The target is the small subunit of exodeoxyribonuclease 7 from Chloroflexota, part of an enzyme that degrades single-stranded DNA. Its binding site is almost entirely helical and mixes nonpolar side chains with polar and charged ones, many of them acidic.

Target sequence: MSDINELSFETAYEELEGIISKLESGDLPLDDSVTLFERGRLLSERCQSLLDKAELRVSQLTSDGRVEPL

Starting design, an 86-residue minibinder: SEEAEEFLRLVKARIQFARMRGRLFPELAEPARDLVRRAARIERRLEAADEDSDEFRELAAEMNALLGEGLEELHERAKEIARARR

The predicted pose of the binder on its target:
Amino acid sequence: MSDINELSFETAYEELEGIISKLESGDLPLDDSVTLFERGRLLSERCQSLLDKAELRVSQLTSDGRVEPL
Amino acid sequence: SEEAEEFLRLVKARIQFARMRGRLFPELAEPARDLVRRAARIERRLEAADEDSDEFRELAAEMNALLGEGLEELHERAKEIARARR
């Protein structure tokens, strides 16, 4: 099983770029393309989640607003 | 800085993702092209803006909203198309 939740931003991004490259090359069966799109979606969400956590930390330092951990 | 560079890299990847959706599903070609075109205009403004500015922050929020809504719509329609091809 994939442990996407343990990936660093750089590792998740590199895997996402690899998926995009495979999709760009074409000549994949539809089912393989659908599988790659799903994994790419999950990797993208991991990357965005990591950026959201970094932005939350910065928000906490620069404003007196509320911050909720994920 | 590192977070801004990571964000812009992720934006480029998400735009490519939308483009690939349109190539795989011809019914999605027009909406994907429209999303990509709109996102590219915001991306150019992000690249020109000072990453520490309020303008950058506002453009980033606008980009996240555009791509979030647009990619979700493409994803849902792609699921319908794939289901119909069973």
């Amino acid at each position: 099983m994939s442990d996407i939740n343990e990936l660093s931003f750089e590792t998740a991004y590199e895997e996402l770029e690899g998926i995009i490259s495979k999709l760009e090359s074409g000549d994949l069966p539809l089912d393989d393309s659908v599988t790659l799109f799903e994994r790419g979606r999950l990797l993208s969400e991991r990357c965005q989640s990591l950026l959201d956590k970094a932005e939350l930390r910065v928000s906490q330092l620069t404003s007196d607003g509320r911050v909720e951990p994920l | 800085s590192e977070e801004a560079e990571e964000f812009l890299r992720l934006v480029k990847a998400r735009i490519q993702f939308a483009r690939m959706r349109g190539r795989l599903f011809p019914e999605l070609a027009e909406p994907a092209r429209d999303l990509v075109r709109r996102a590219a205009r915001i991306e150019r403004r992000l690249e020109a803006a000072d990453e520490d500015s309020d303008e950058f922050r506002e453009l980033a929020a606008e980009m996240n909203a555009l791509l979030g809504e647009g990619l979700e719509e493409l994803h849902e329609r792609a699921k319908e198309i794939a289901r119909a091809r069973r």

All structures and binding effects here are computed rather than measured, so they may be mistaken. Each mutant is made from, and compared with, the baseline, meaning the best design so far. Mutations are always in the binder.

Problem: Can the mutant with E6W and F25Y out-bind the starting design?

Solution: No, it is predicted to fall short. In the binder's first helix, Trp6 keeps the contact of Glu6 with target Phe9 and adds target Tyr13, but binder Arg9 loses its salt bridge to target Glu10. In the following loop, Phe25 rests on target Leu30, whereas Tyr25 only grazes target Val34. Either mutation could be responsible, and neither is kept.

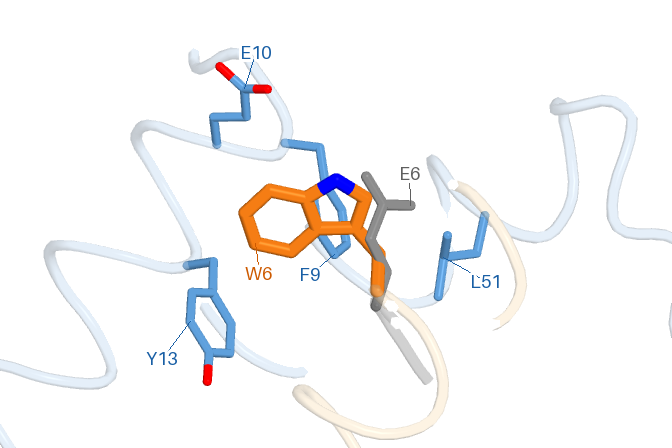
E6W beside target Phe9, Glu10 and Tyr13, with the old side chain gray, the new one orange and target residues blue. In every panel, a dashed line is a polar contact in that particular model; only those that persist from model to model count as bonds in the text.

Problem: Are Q16I and M20R together likely to strengthen binding?

Solution: No, the pair is predicted to weaken it. Ile16 touches target Ile20 just as Gln16 does. Further along the first helix, Met20 lies against target Leu23, Glu24 and Phe37, while Arg20 keeps only Glu24, adding a salt bridge to it. The charge pair may not repay the lost nonpolar contacts, though the two mutations are not tested apart. The baseline stays.

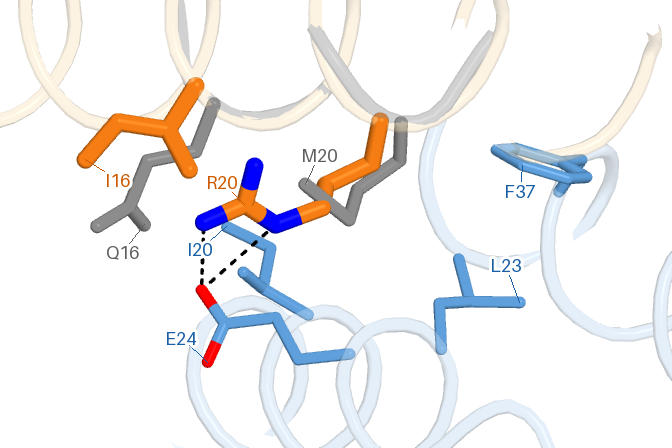
M20R and Q16I with target Ile20, Leu23, Glu24 and Phe37.

Problem: For the M20V mutant, indicate the direction of any change in binding.

Solution: No directional change is predicted. The shorter valine still meets target Leu23 and Glu24 but no longer reaches Phe37, while binder His75 gains a hydrogen bond to target Glu38. Loss and gain may roughly cancel, and the baseline keeps Met20.

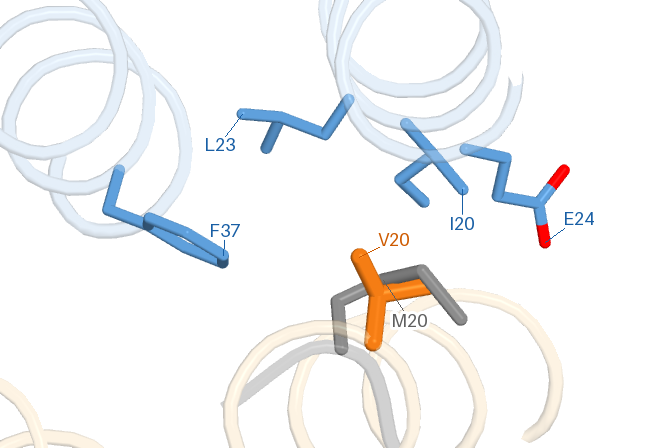
M20V with target Ile20, Leu23, Glu24 and Phe37.

Problem: With R21I and A78L, is binding tightened or loosened?

Solution: Tightened, according to the prediction. Ile21 takes over the contact of Arg21 with target Phe37, without bringing a charge to the ring. In the binder's third helix, Ala78 has no steady partner, but Leu78 reaches target Val34 and Phe37. Better nonpolar cover of this patch is a plausible reason, although the credit cannot be divided.

Elsewhere, binder Ala13 and Phe17 gain target Tyr13 and Ile20 respectively, and binder Arg14 forms a salt bridge with target Glu45. Binder Gln16 leaves target Ile20, and binder Met20 and Leu24 leave target Phe37. Both mutations enter the baseline.

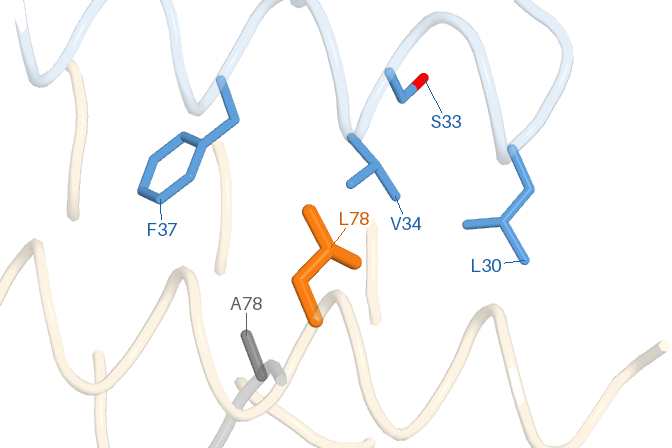
A78L with target Leu30, Ser33, Val34 and Phe37.

Problem: Can the mutant with H75R and A82I out-bind this baseline?

Solution: No, it is predicted to fall far short. In the baseline's third helix, His75 sits against target Phe37 and Glu38, and Ala82 against target Leu30. The mutant cannot be placed reliably on the target, so its contacts are unknown. One or both larger side chains may crowd a close fit. Neither is kept.

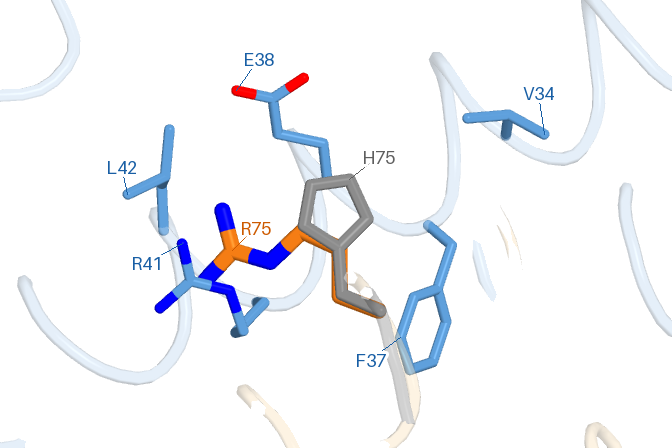
H75R, laid onto the earlier design's pose, with target Phe37, Glu38 and Arg41.

Problem: With Ile21 and Leu78 now in the binder, is M20V likely to strengthen binding?

Solution: Yes, stronger binding is predicted. Val20 keeps target Leu23 and Glu24 and gives up target Ile20, while binder Phe17 gains target Leu23. Methionine no longer touches target Phe37 in this baseline, so shortening it may now cost less and let Phe17 settle in. A mutation that is neutral in one setting can help in another. M20V is carried forward.

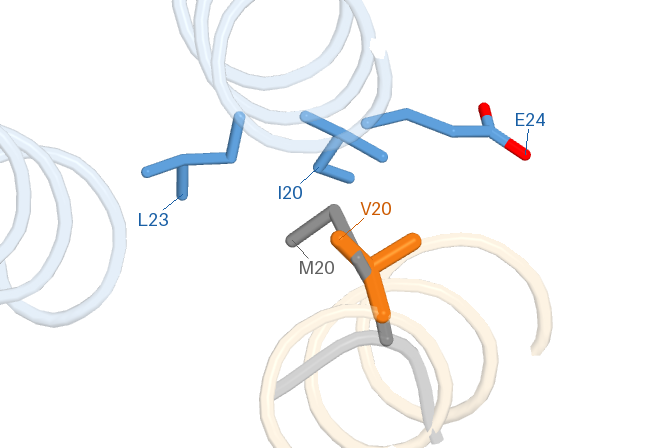
M20V with target Ile20, Leu23 and Glu24.

Problem: For the K79R mutant, which way does binding move, if at all?

Solution: Predicted binding stays about level. Lysine and arginine both merely brush target Val34 from the third helix, so exchanging one long, positive side chain for another seems to alter little. Lys79 stays.

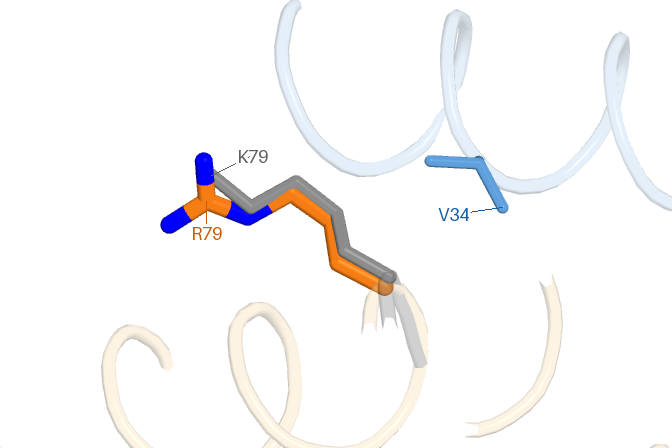
K79R with target Val34.

Problem: With V20M and L78S, is binding tightened or loosened?

Solution: Loosened, as modelled. Met20 touches target Glu24 but lacks valine's contact with Leu23. The small, polar Ser78 only skims target Val34, where leucine covers both Val34 and Phe37. Binder Gln16 gains a hydrogen bond to target Glu24, but binder Arg23 loses its salt bridge there, binder Arg14 its hydrogen bond to target Ser44, and binder Phe25 its contact with target Ser33. V20M undoes an earlier gain, and uncovering the nonpolar patch probably adds to the cost. Both are dropped.

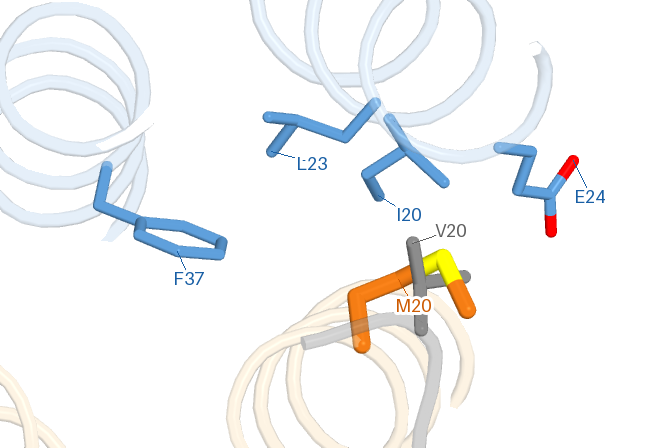
V20M with target Ile20, Leu23, Glu24 and Phe37.

Problem: Can the E3K mutant out-bind the baseline?

Solution: No, the prediction is a tie. Near the binder's N-terminus, Glu3 makes only glancing contact with target Leu51, Ala54, Glu55 and Val58, while Lys3 rests on Ala54. Charge appears to matter little at this edge, and Glu3 stays.

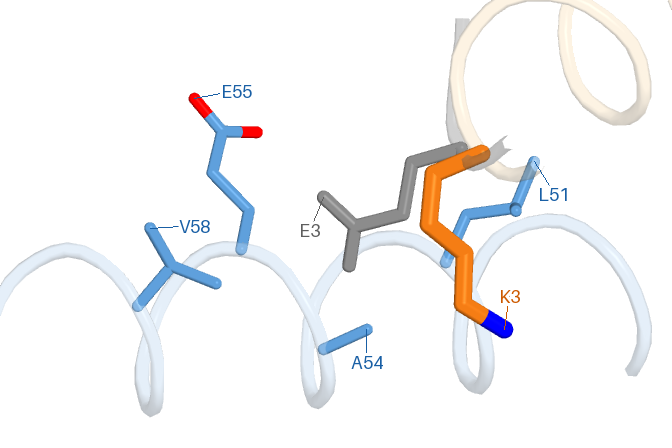
E3K with target Leu51, Ala54, Glu55 and Val58.

Problem: Is F25Y on its own likely to strengthen binding?

Solution: Yes, predicted binding improves. Tyr25 preserves the ring's contacts with target Leu30 and Ser33 and adds a hydrogen bond to Ser33, while binder Leu78 gains target Leu30. A ring bearing a hydroxyl seems well matched to this partly polar spot. The result casts suspicion on E6W in the earlier pairing, though the baseline has also changed since then. F25Y is carried forward.

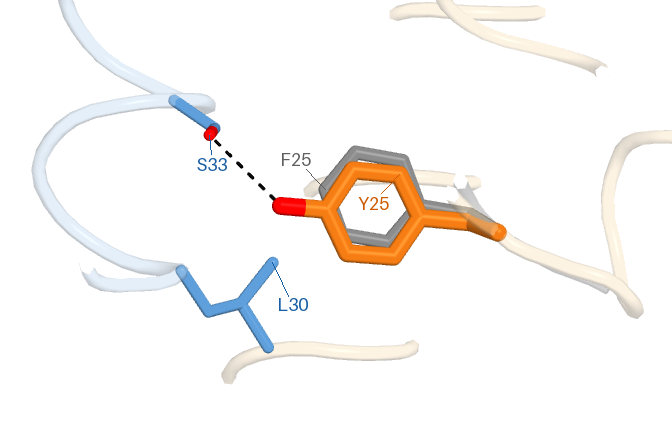
F25Y with target Leu30 and Ser33.

Problem: For the L24Y mutant, indicate the direction of any change in binding.

Solution: Downward: computed binding deteriorates. At the end of the first helix, Leu24 nestles against target Leu23. Tyr24 instead lies on target Glu24 and Gly26 and hydrogen-bonds to the Glu24 backbone. The new bond apparently fails to make up for the lost contact between leucines, so Leu24 stays.

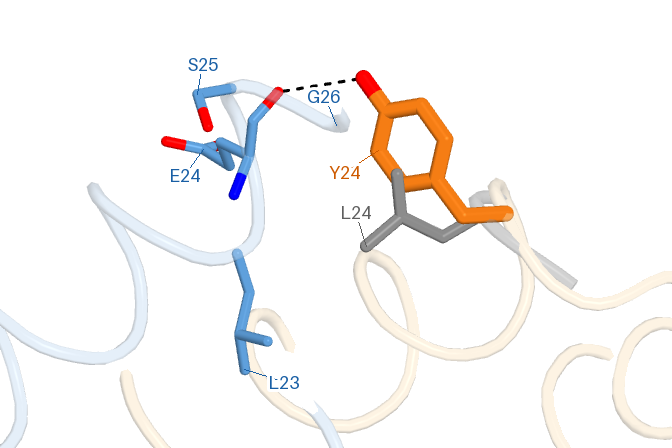
L24Y with target Leu23, Glu24, Ser25 and Gly26.

Problem: Do L10I and R14Q together tighten or loosen binding?

Solution: They are expected to loosen it. In the first helix, Leu10 meets target Ser44, Cys47 and Gln48, while Ile10 trades Ser44 for target Phe9 and Tyr13. Gln14 keeps arginine's hydrogen bond to target Ser44 but, being neutral, loses the salt bridge to Glu45.

Nearby, target Leu51 passes from binder Phe7 to Glu6, binder Ala13 leaves target Tyr13, and binder Phe17 swaps target Leu16 for Ile19. The cause could be the missing charge, repacking around isoleucine's different shape, or both. Neither mutation is kept.

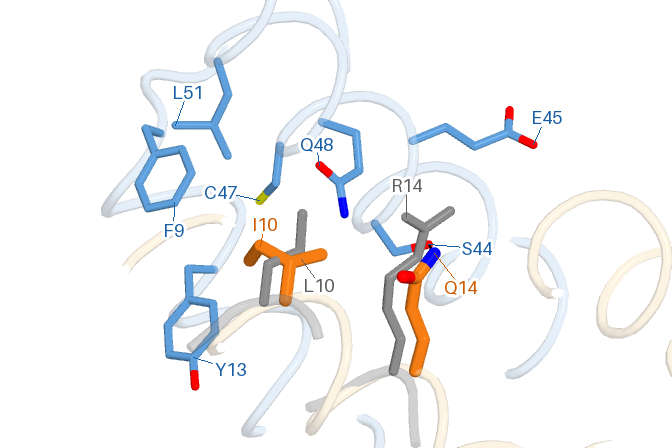
L10I and R14Q with target Phe9, Tyr13, Ser44, Glu45, Cys47 and Gln48.

Problem: Can the F7L mutant out-bind the baseline?

Solution: No, the two are modelled as about equal. Phe7 touches target Gln48 and Leu51, Leu7 keeps only Leu51, and binder Ala13 loses target Tyr13. A smaller nonpolar side chain seems sufficient here but offers no gain, so Phe7 stays.

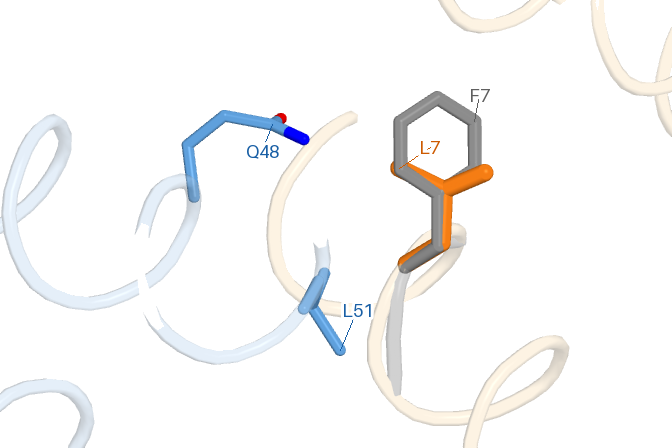
F7L with target Gln48 and Leu51.

Problem: Is K79S likely to strengthen binding?

Solution: No, it is predicted to be neutral. Lys79 leans on target Val34 in this baseline, and serine hardly reaches it. Binder Phe17 gains target Ile19, and binder Glu6 is no longer close to the similarly charged target Glu10. As with K79R, the position seems to contribute little, and lysine stays.

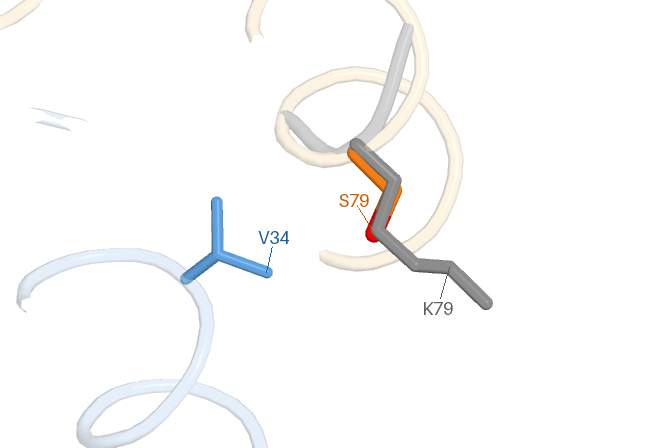
K79S with target Val34.

Problem: For the R9A mutant, which way does binding move, if at all?

Solution: Neither way, by the prediction. Ala9 still touches target Tyr13 but cannot form arginine's salt bridge with target Glu10. The close approach of binder Glu6 to that same acid also disappears, which may offset the loss, or the bridge may simply be worth little. Arg9 stays.

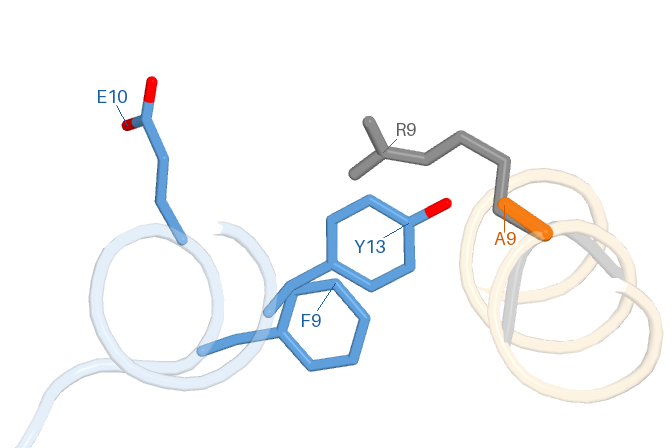
R9A with target Phe9, Glu10 and Tyr13.

Problem: With R86F, is binding tightened or loosened?

Solution: Greatly loosened, as modelled. Arg86, the binder's last residue, forms a salt bridge with target Asp31, which phenylalanine cannot do. The mutant yields no trustworthy bound arrangement, so new contacts cannot be read. The charge pair may anchor this end of the binder, and Arg86 stays.

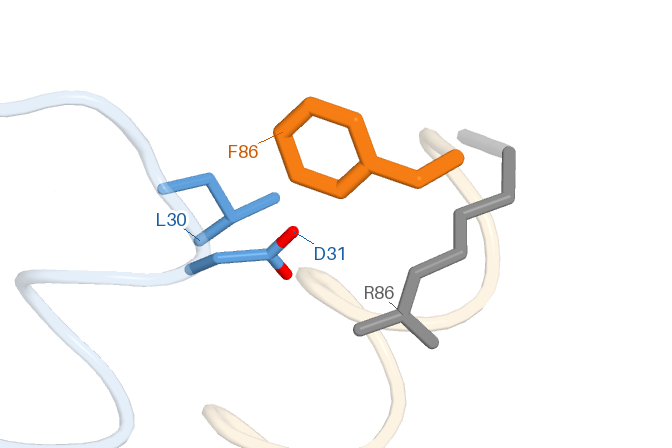
R86F, laid onto the earlier design's pose, with target Leu30 and Asp31.

Problem: Can the E6T mutant out-bind the baseline?

Solution: No, it ties in predicted binding. Thr6 keeps target Phe9, adds Leu51 and removes a negative charge near target Glu10. However, binder Arg9 loses target Glu10 and Tyr13, and binder Leu10 exchanges target Ser44 for Tyr13. These shifts may balance, and Glu6 stays.

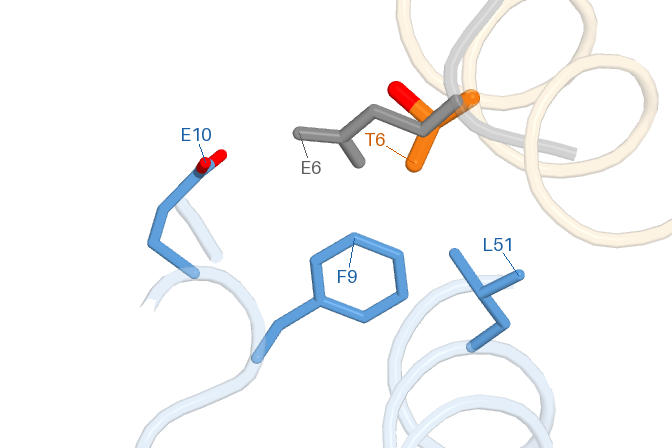
E6T with target Phe9, Glu10 and Leu51.

Problem: Is R9Q likely to strengthen binding?

Solution: No, it is expected to be neutral. Like alanine, glutamine keeps target Tyr13 and loses the salt bridge to target Glu10, while binder Glu6 no longer sits near that acid. Both replacements suggest that this bridge is dispensable. The baseline is unchanged.

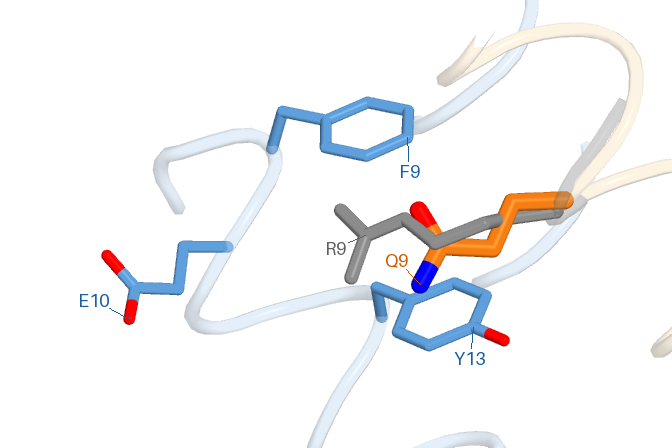
R9Q with target Phe9, Glu10 and Tyr13.

The best design carries M20V, R21I, F25Y and A78L. It is predicted to bind far better than the starting design, and its interface is modelled with confidence.

Final sequence: SEEAEEFLRLVKARIQFARVIGRLYPELAEPARDLVRRAARIERRLEAADEDSDEFRELAAEMNALLGEGLEELHERLKEIARARR

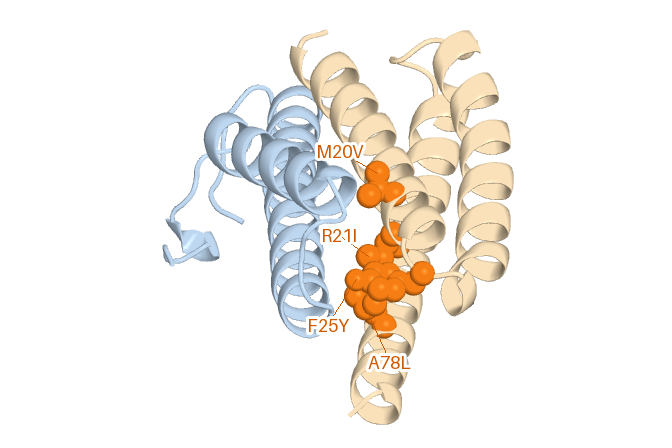
The whole final complex, with the target pale blue, the binder pale orange and the side chains that differ from the start as orange spheres.

The predictions favor a binder whose first and third helices cover the target's nonpolar surface around Leu23, Leu30, Val34 and Phe37. Binder Phe17, never mutated here, has the broadest contacts. Around it, the favored binder residues are the nonpolar Ile21 and Leu78, introduced as a pair, a compact Val20 once that pair is present, and Leu24 against target Leu23. Binder Tyr25 supplies both a ring and a hydrogen bond to target Ser33.

They also favor keeping the positive Arg86 opposite target Asp31. On the weaker evidence of paired mutations, they favor binder Leu10 and Arg14 near target Ser44 and Glu45, and His75 and a small Ala82 in the third helix. Binder positions 3, 7, 9 and 79 tolerate the replacements tried, and position 6 accepts threonine.

The changes to avoid, by these predictions, are above all R86F and the combination of H75R with A82I. Trading nonpolar contact with target Leu23 for a polar bond to target Glu24 also looks unfavorable, as, less certainly, do a bulky tryptophan at binder position 6 and a small, polar serine at position 78.